A binder that covers a helical surface with oily and charged side chains interspersed has a double chemical problem. It must fit against the hydrocarbon, and it must offer partners to the charges that it takes out of water. The surface here belongs to a GntR family transcriptional regulator from Bradyrhizobium, and the binder is a nanobody. All structures and binding effects described here come from computation, not from measurement.

The target sequence is: MISKGGDKTNFESSIRAVERETLNDRVYRELRTMIMSGGFVPGAEMKLRTLAQSLHVSLMPVRDAIGRLVVERALKMLPNHRVIVPEITIDEFLEIRRVRILLEGEAAALACAHIGTDGIAELKRLHEKIKSLGTNKQRQFWALNQEFHFTIYEAAKSPLLLSIIESLWLQIGPVFNQIPMNLTSEGARGHQRIITALSSRDAKAARAALTEDLMKGGDRVIATLIQDKQPAG

The starting nanobody is: QVQLQESGGGLVQAGGSLRLSCAASGSISSIEVMTWYRQAPGKQREWVATMSSYGYILYASSVEGRFTLSRDNAKNTVYLQMNSLKPEDTAVYYCNLYTEGSEYWGQGTQVTVSS

Residues are numbered sequentially along each chain, not by an antibody scheme. At the outset, the binder's CDR1 and CDR3 loops meet the target around Ile90, Leu94 and Arg98. CDR2 lies along the helix bearing the target's Asp219 and Ala223, and framework residues reach toward the target's Gln227 and Pro231. Each trial mutates the baseline, meaning the best design so far, and is compared with it.

The first trial changes Ser52 to His and Tyr54 to Pro, both in CDR2, and predicted affinity is much lower. In the baseline, Ser52 hydrogen bonds to the target's Asp219, while Tyr54 rests against the target's Glu212, Met215 and Lys216. The variant cannot be placed reliably, so its contacts are unknown. Histidine may crowd the aspartate, and proline removes an aromatic ring while constraining the loop. Neither mutation is kept.

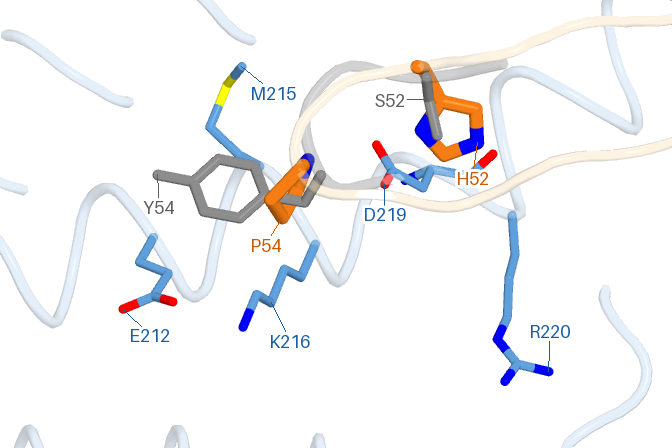
Ser52 to His and Tyr54 to Pro, laid onto the baseline pose near the target's Met215 and Asp219, with old side chains gray, new ones orange and target residues blue. Only one of the repeated predictions is pictured each time, with dashes for its possible hydrogen bonds; only those that persist from model to model count as bonds in the text.

Trial 2 changes Tyr98 to Phe and Gly101 to Thr in CDR3. Predicted affinity falls sharply. The binder's Tyr98 lies against the target's Ile90 and Leu94 and hydrogen bonds to its Asp91 and Lys229, whereas Gly101 only grazes the target's Arg98. No dependable binding geometry emerges for the variant. Losing the tyrosine hydroxyl is a plausible cost, but so is adding a branched side chain in place of glycine. The baseline stands.

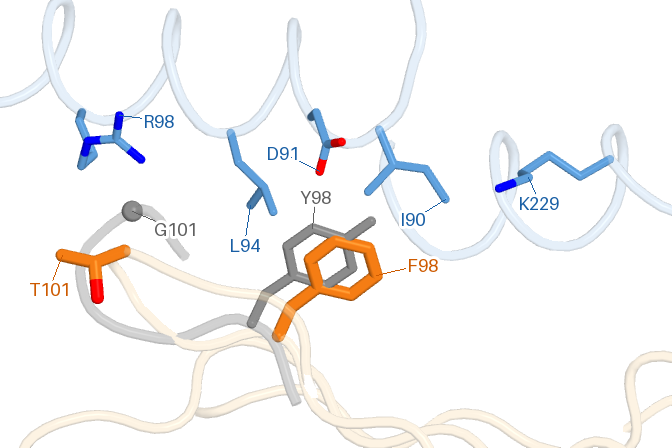
Tyr98 to Phe and Gly101 to Thr, with the target's Ile90, Asp91, Leu94, Arg98 and Lys229.

In trial 3, Leu58 to Lys in CDR2 gives higher predicted affinity. Leucine contacts only the target's Ala223. Lysine keeps that contact and also reaches the target's Gln227, forming a hydrogen bond. Its hydrocarbon stem and terminal amine appear to suit a spot where a methyl group lies beside a polar amide. Elsewhere, the binder's Ser52 and Ser53 gain hydrogen bonds to the target's Asp219, although the binder's Trp47 leaves the target's Ile226. Lys58 enters the baseline.

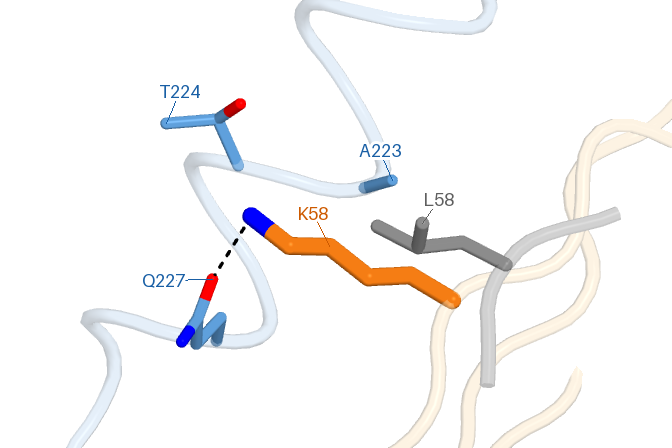
Leu58 to Lys, with the target's Ala223, Thr224 and Gln227.

Trial 4 changes Thr35 to Trp in CDR1, and predicted affinity is far lower. Threonine sits against the target's Ile226, but with tryptophan the complex has no well-defined arrangement. A larger hydrophobic group helps only where there is room for it, and the indole probably exceeds the space here. Thr35 stays.

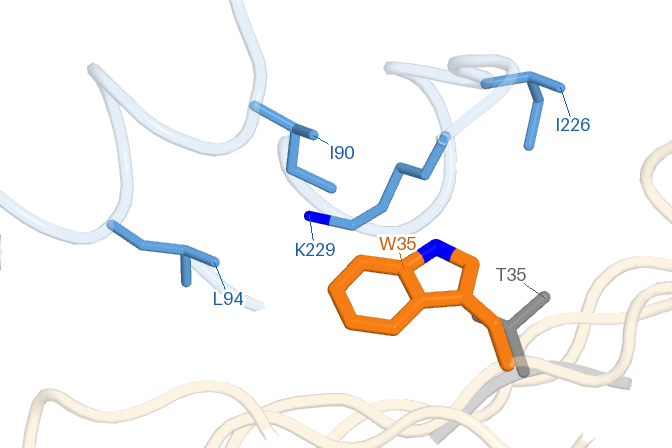
Thr35 to Trp, with the target's Ile90, Leu94, Ile226 and Lys229.

Trial 5, Glu32 to Tyr in CDR1, brings a large drop in predicted affinity. The glutamate forms a salt bridge with the target's Arg98, and the variant's position on the target is uncertain. Tyrosine can stack against arginine but cannot balance its charge, so the lost ion pair, perhaps together with added bulk, is a likely cause. Glu32 is retained.

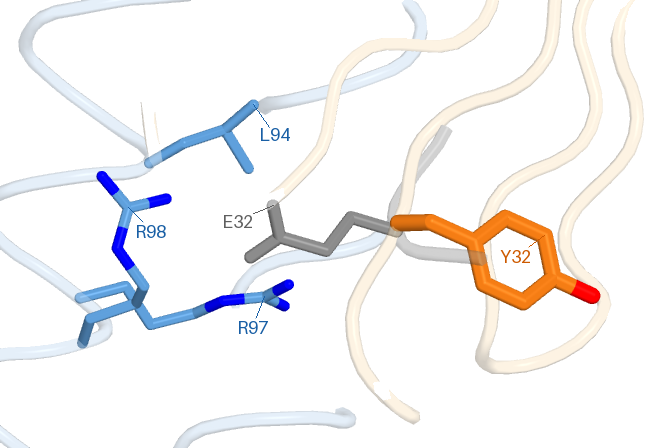
Glu32 to Tyr, laid onto the baseline pose beside the target's Leu94, Arg97 and Arg98.

Trial 6 combines Gly55 to Tyr with Tyr56 to Ile in CDR2, and predicted affinity is lower. Gly55 brushes the target's Asp219, while its replacement finds no lasting contact. Tyr56 spans the target's Asp219, Arg220 and Ala223, but isoleucine reaches only the aspartate. The binder's Ser52 also loses its hydrogen bond to that residue's backbone. Moving the aromatic ring one position along evidently fails to preserve its coverage of the helix, and the pair is discarded.

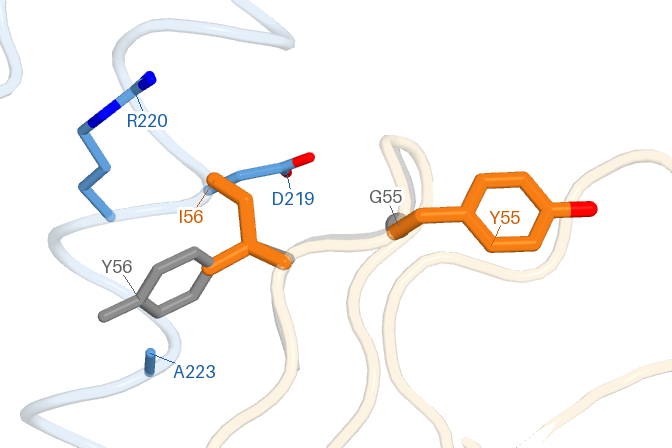
Gly55 to Tyr and Tyr56 to Ile, with the target's Asp219, Arg220 and Ala223.

Trial 7 changes Ser30 to Gly in CDR1 and Glu100 to Pro in CDR3. Predicted affinity rises. Position 30 has no persistent target contact before or after. Glu100 has none either, but proline settles against the target's Arg98 and may also stiffen the loop. The backbone of the binder's Gly55 gains a hydrogen bond to the target's Asp219, while the binder's Tyr98 loses its bond to the target's Asp91. Both mutations are carried forward, their separate contributions unknown.

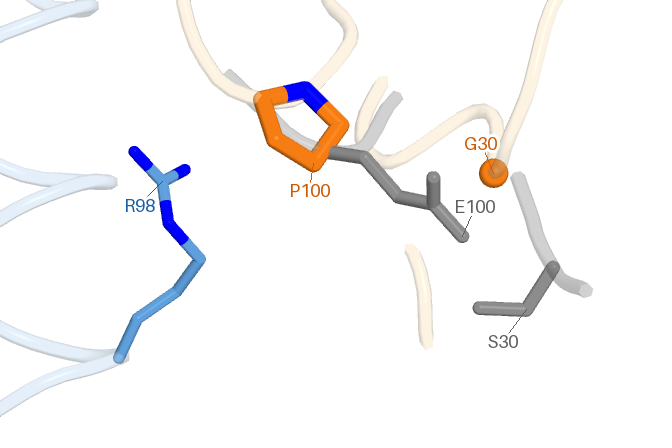
Ser30 to Gly and Glu100 to Pro, with the target's Arg98.

With Tyr98 to Phe and Pro100 to Gly in CDR3, trial 8 has much lower predicted affinity. Phenylalanine preserves the packing against the target's Ile90, Asp91 and Leu94 but cannot hydrogen bond to its Lys229. Glycine gives up proline's contact with the target's Arg98 and probably loosens the loop. Phe98 has now appeared in two unfavorable variants, which suggests a role for the hydroxyl, though neither isolates it. The baseline is unchanged.

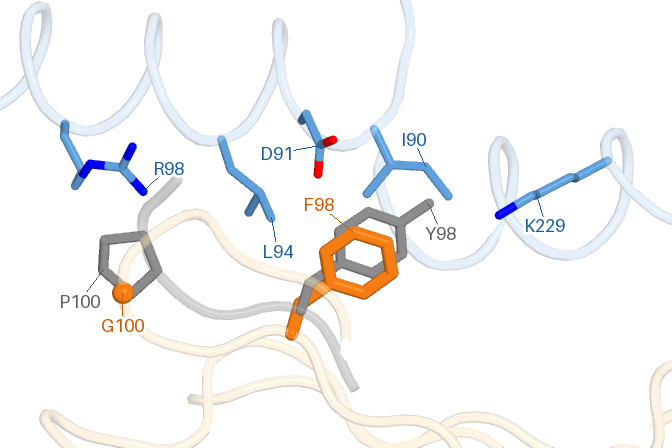
Tyr98 to Phe and Pro100 to Gly, with the target's Ile90, Asp91, Leu94, Arg98 and Lys229.

Trial 9 makes Thr50 to Ser and Tyr56 to Leu in CDR2, and predicted affinity drops steeply. Thr50 rests on the target's Ala223, whereas serine, a methyl group smaller, merely skims the target's Ile226. Leu56, like isoleucine earlier, touches Asp219 but misses Arg220 and Ala223 on the target. Hydrogen bonds to Asp219 from the binder's Ser52, Tyr54 and Gly55 also disappear, suggesting that side-chain packing helps hold the loop in bonding position. Both mutations are dropped.

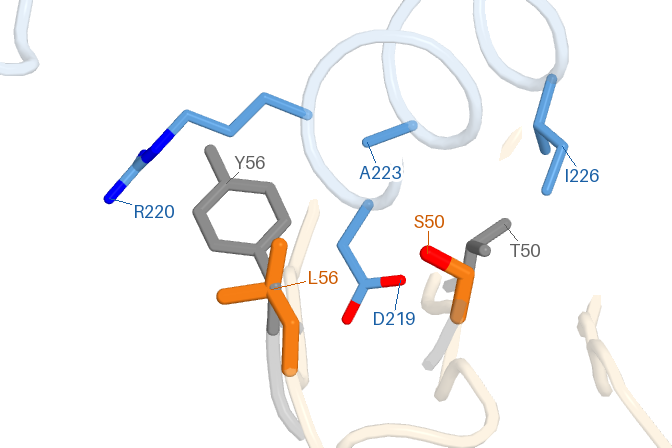
Thr50 to Ser and Tyr56 to Leu, with the target's Asp219, Arg220, Ala223 and Ile226.

Trial 10 pairs Gly55 to Leu in CDR2 with Gly101 to Ile in CDR3. The result is far lower predicted affinity. Gly55's backbone bond to the target's Asp219 is lost, as are Gly101's light contacts with the target's Asp91 and Arg98. Neither new side chain engages the target consistently, and a new bond from the backbone of the binder's Pro100 to the target's Arg98 does not compensate. Glycine may permit backbone shapes that larger residues resist. Both glycines remain.

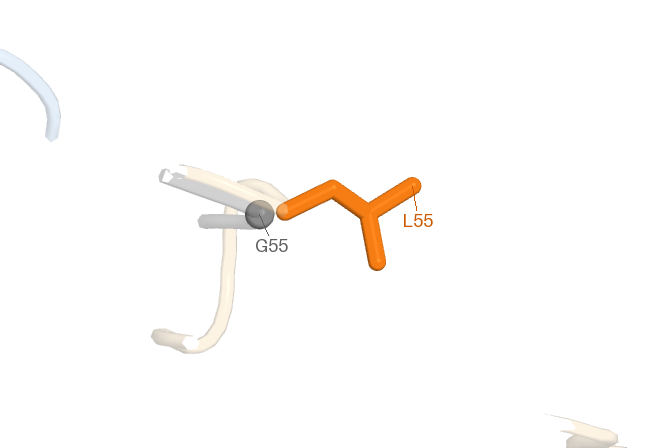
Gly55 to Leu, with no target residue near enough to be drawn.

In trial 11, Ser52 to Arg and Ser53 to Trp in CDR2 lower predicted affinity greatly. Ser52 hydrogen bonds to the backbone of the target's Asp219, and Ser53 to the target's Arg97. The variant has no trustworthy placement. Arginine might seem a natural partner for aspartate, but where serines already reach the target, such large replacements probably cannot fit. The serines are kept.

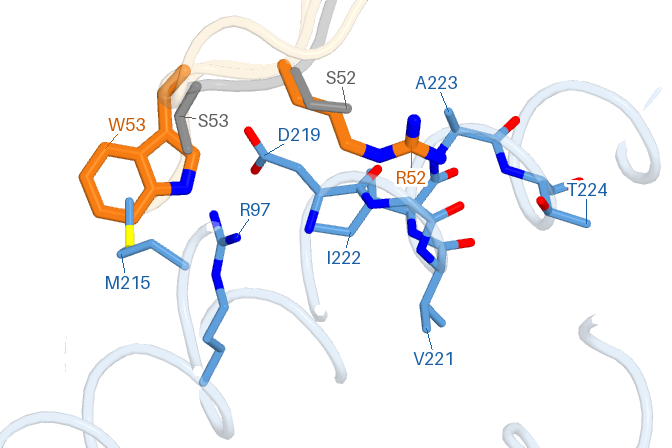
Ser52 to Arg and Ser53 to Trp, laid onto the baseline pose near the target's Arg97, Met215, Asp219 and Ile222.

Trial 12 changes Tyr54 to Ile and Gly55 to Arg in CDR2, and predicted affinity is much lower. Tyr54 covers the target's Met215 and Asp219, and both original residues hydrogen bond to the aspartate through their backbones. Neither replacement keeps a stable contact. Backbone bonds can thus depend on side-chain choice, presumably through the shape of the loop. The baseline holds.

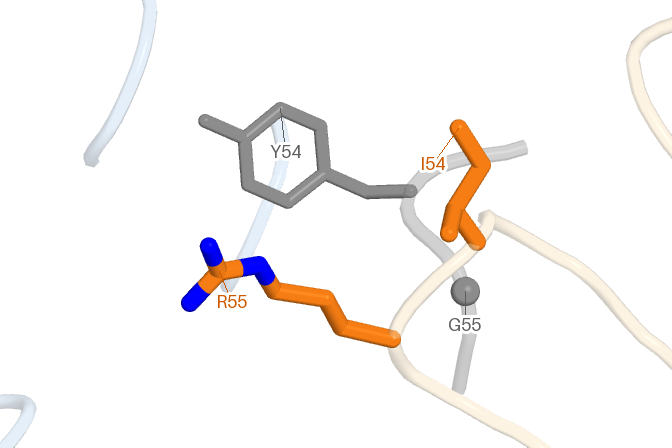
Tyr54 to Ile and Gly55 to Arg, with the old binder laid onto the new pose and no target residue within drawing range.

Trial 13 introduces Val33 to Ala in CDR1 and Ser52 to Thr in CDR2, and predicted affinity is higher. Valine packs against the target's Leu94, Ile222 and Ile226, while alanine only brushes the isoleucines, a loss that does not itself explain the gain. Threonine, a compact hydroxyl residue like serine, still lies against the target's Asp219 and hydrogen bonds to it, though no longer to its backbone. The binder's Glu32 switches its salt bridge from the target's Arg98 to Arg97. The binder's Tyr98 leaves the target's Leu94 and regains its bond to Asp91, while Gly55 loses its bond to the target's Asp219. The binder may be settling slightly differently. Both mutations join the baseline.

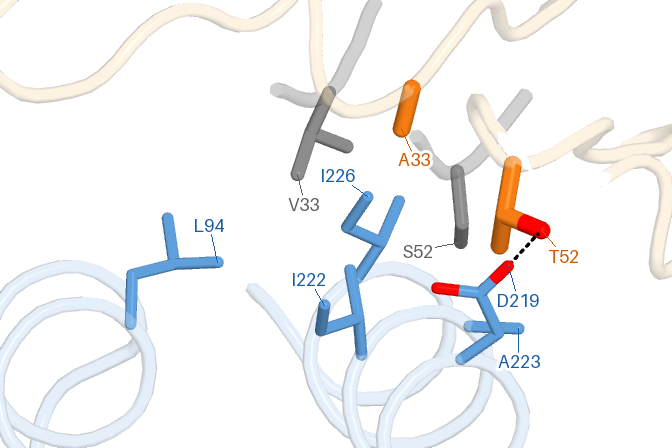
Val33 to Ala and Ser52 to Thr, with the target's Leu94, Asp219, Ile222, Ala223 and Ile226.

Trial 14 changes Lys58 to Ile in CDR2 and Pro100 to Ile in CDR3. Predicted affinity is lower. Lys58 by now hydrogen bonds to the target's Thr224 and Gln227, which an isoleucine side chain cannot do. Pro100 lightly touches the target's Asp91 and Leu94. Ile100 instead meets the target's Arg98, and the binder's Tyr98 and Gly101 lose their bonds to Asp91. The result agrees with the earlier preference for lysine over leucine, although either mutation could contribute. Neither is adopted.

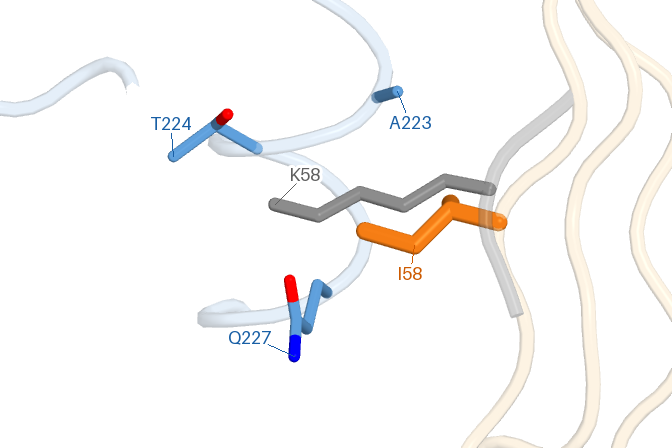
Lys58 to Ile, with the target's Ala223, Thr224 and Gln227.

The best design is therefore that of trial 13, carrying Ser30 to Gly, Val33 to Ala, Ser52 to Thr, Leu58 to Lys and Glu100 to Pro. Its predicted affinity is much higher than that of the start, and its interface is modelled with confidence.

Its sequence is: QVQLQESGGGLVQAGGSLRLSCAASGSISGIEAMTWYRQAPGKQREWVATMTSYGYIKYASSVEGRFTLSRDNAKNTVYLQMNSLKPEDTAVYYCNLYTPGSEYWGQGTQVTVSS

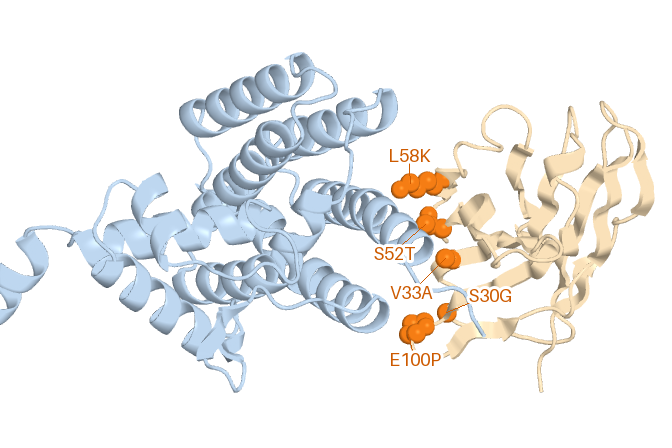
The final complex, with the target pale blue, the binder pale orange and the side chains that differ from the start as orange spheres.

The predictions favor a binder whose CDR2 fits closely along the target helix from Met215 to Gln227. This calls for a small hydroxyl residue at binder position 52 to meet the target's Asp219, tyrosines at 54 and 56 to cover the helix, glycine between them, and threonine at 50 against the target's Ala223. Lysine at 58, reaching the target's Thr224 and Gln227, is the only improvement traced to a single mutation.

On the neighboring patch, the predictions favor an acid at binder position 32 facing the target's Arg97 or Arg98, and tyrosine at 98 to pack against the target's Ile90 and bond to its Asp91. Proline at 100 and glycine at 101 accompany the best design, and the binder's Glu103 pairs with the target's Lys229. The changes to avoid appear to be bulky residues at binder positions 35, 52, 53, 55 and 101, aliphatic replacements for the CDR2 tyrosines, and loss of the polar groups at 32, 58 and 98. Most of these preferences come from paired mutations and remain inferences.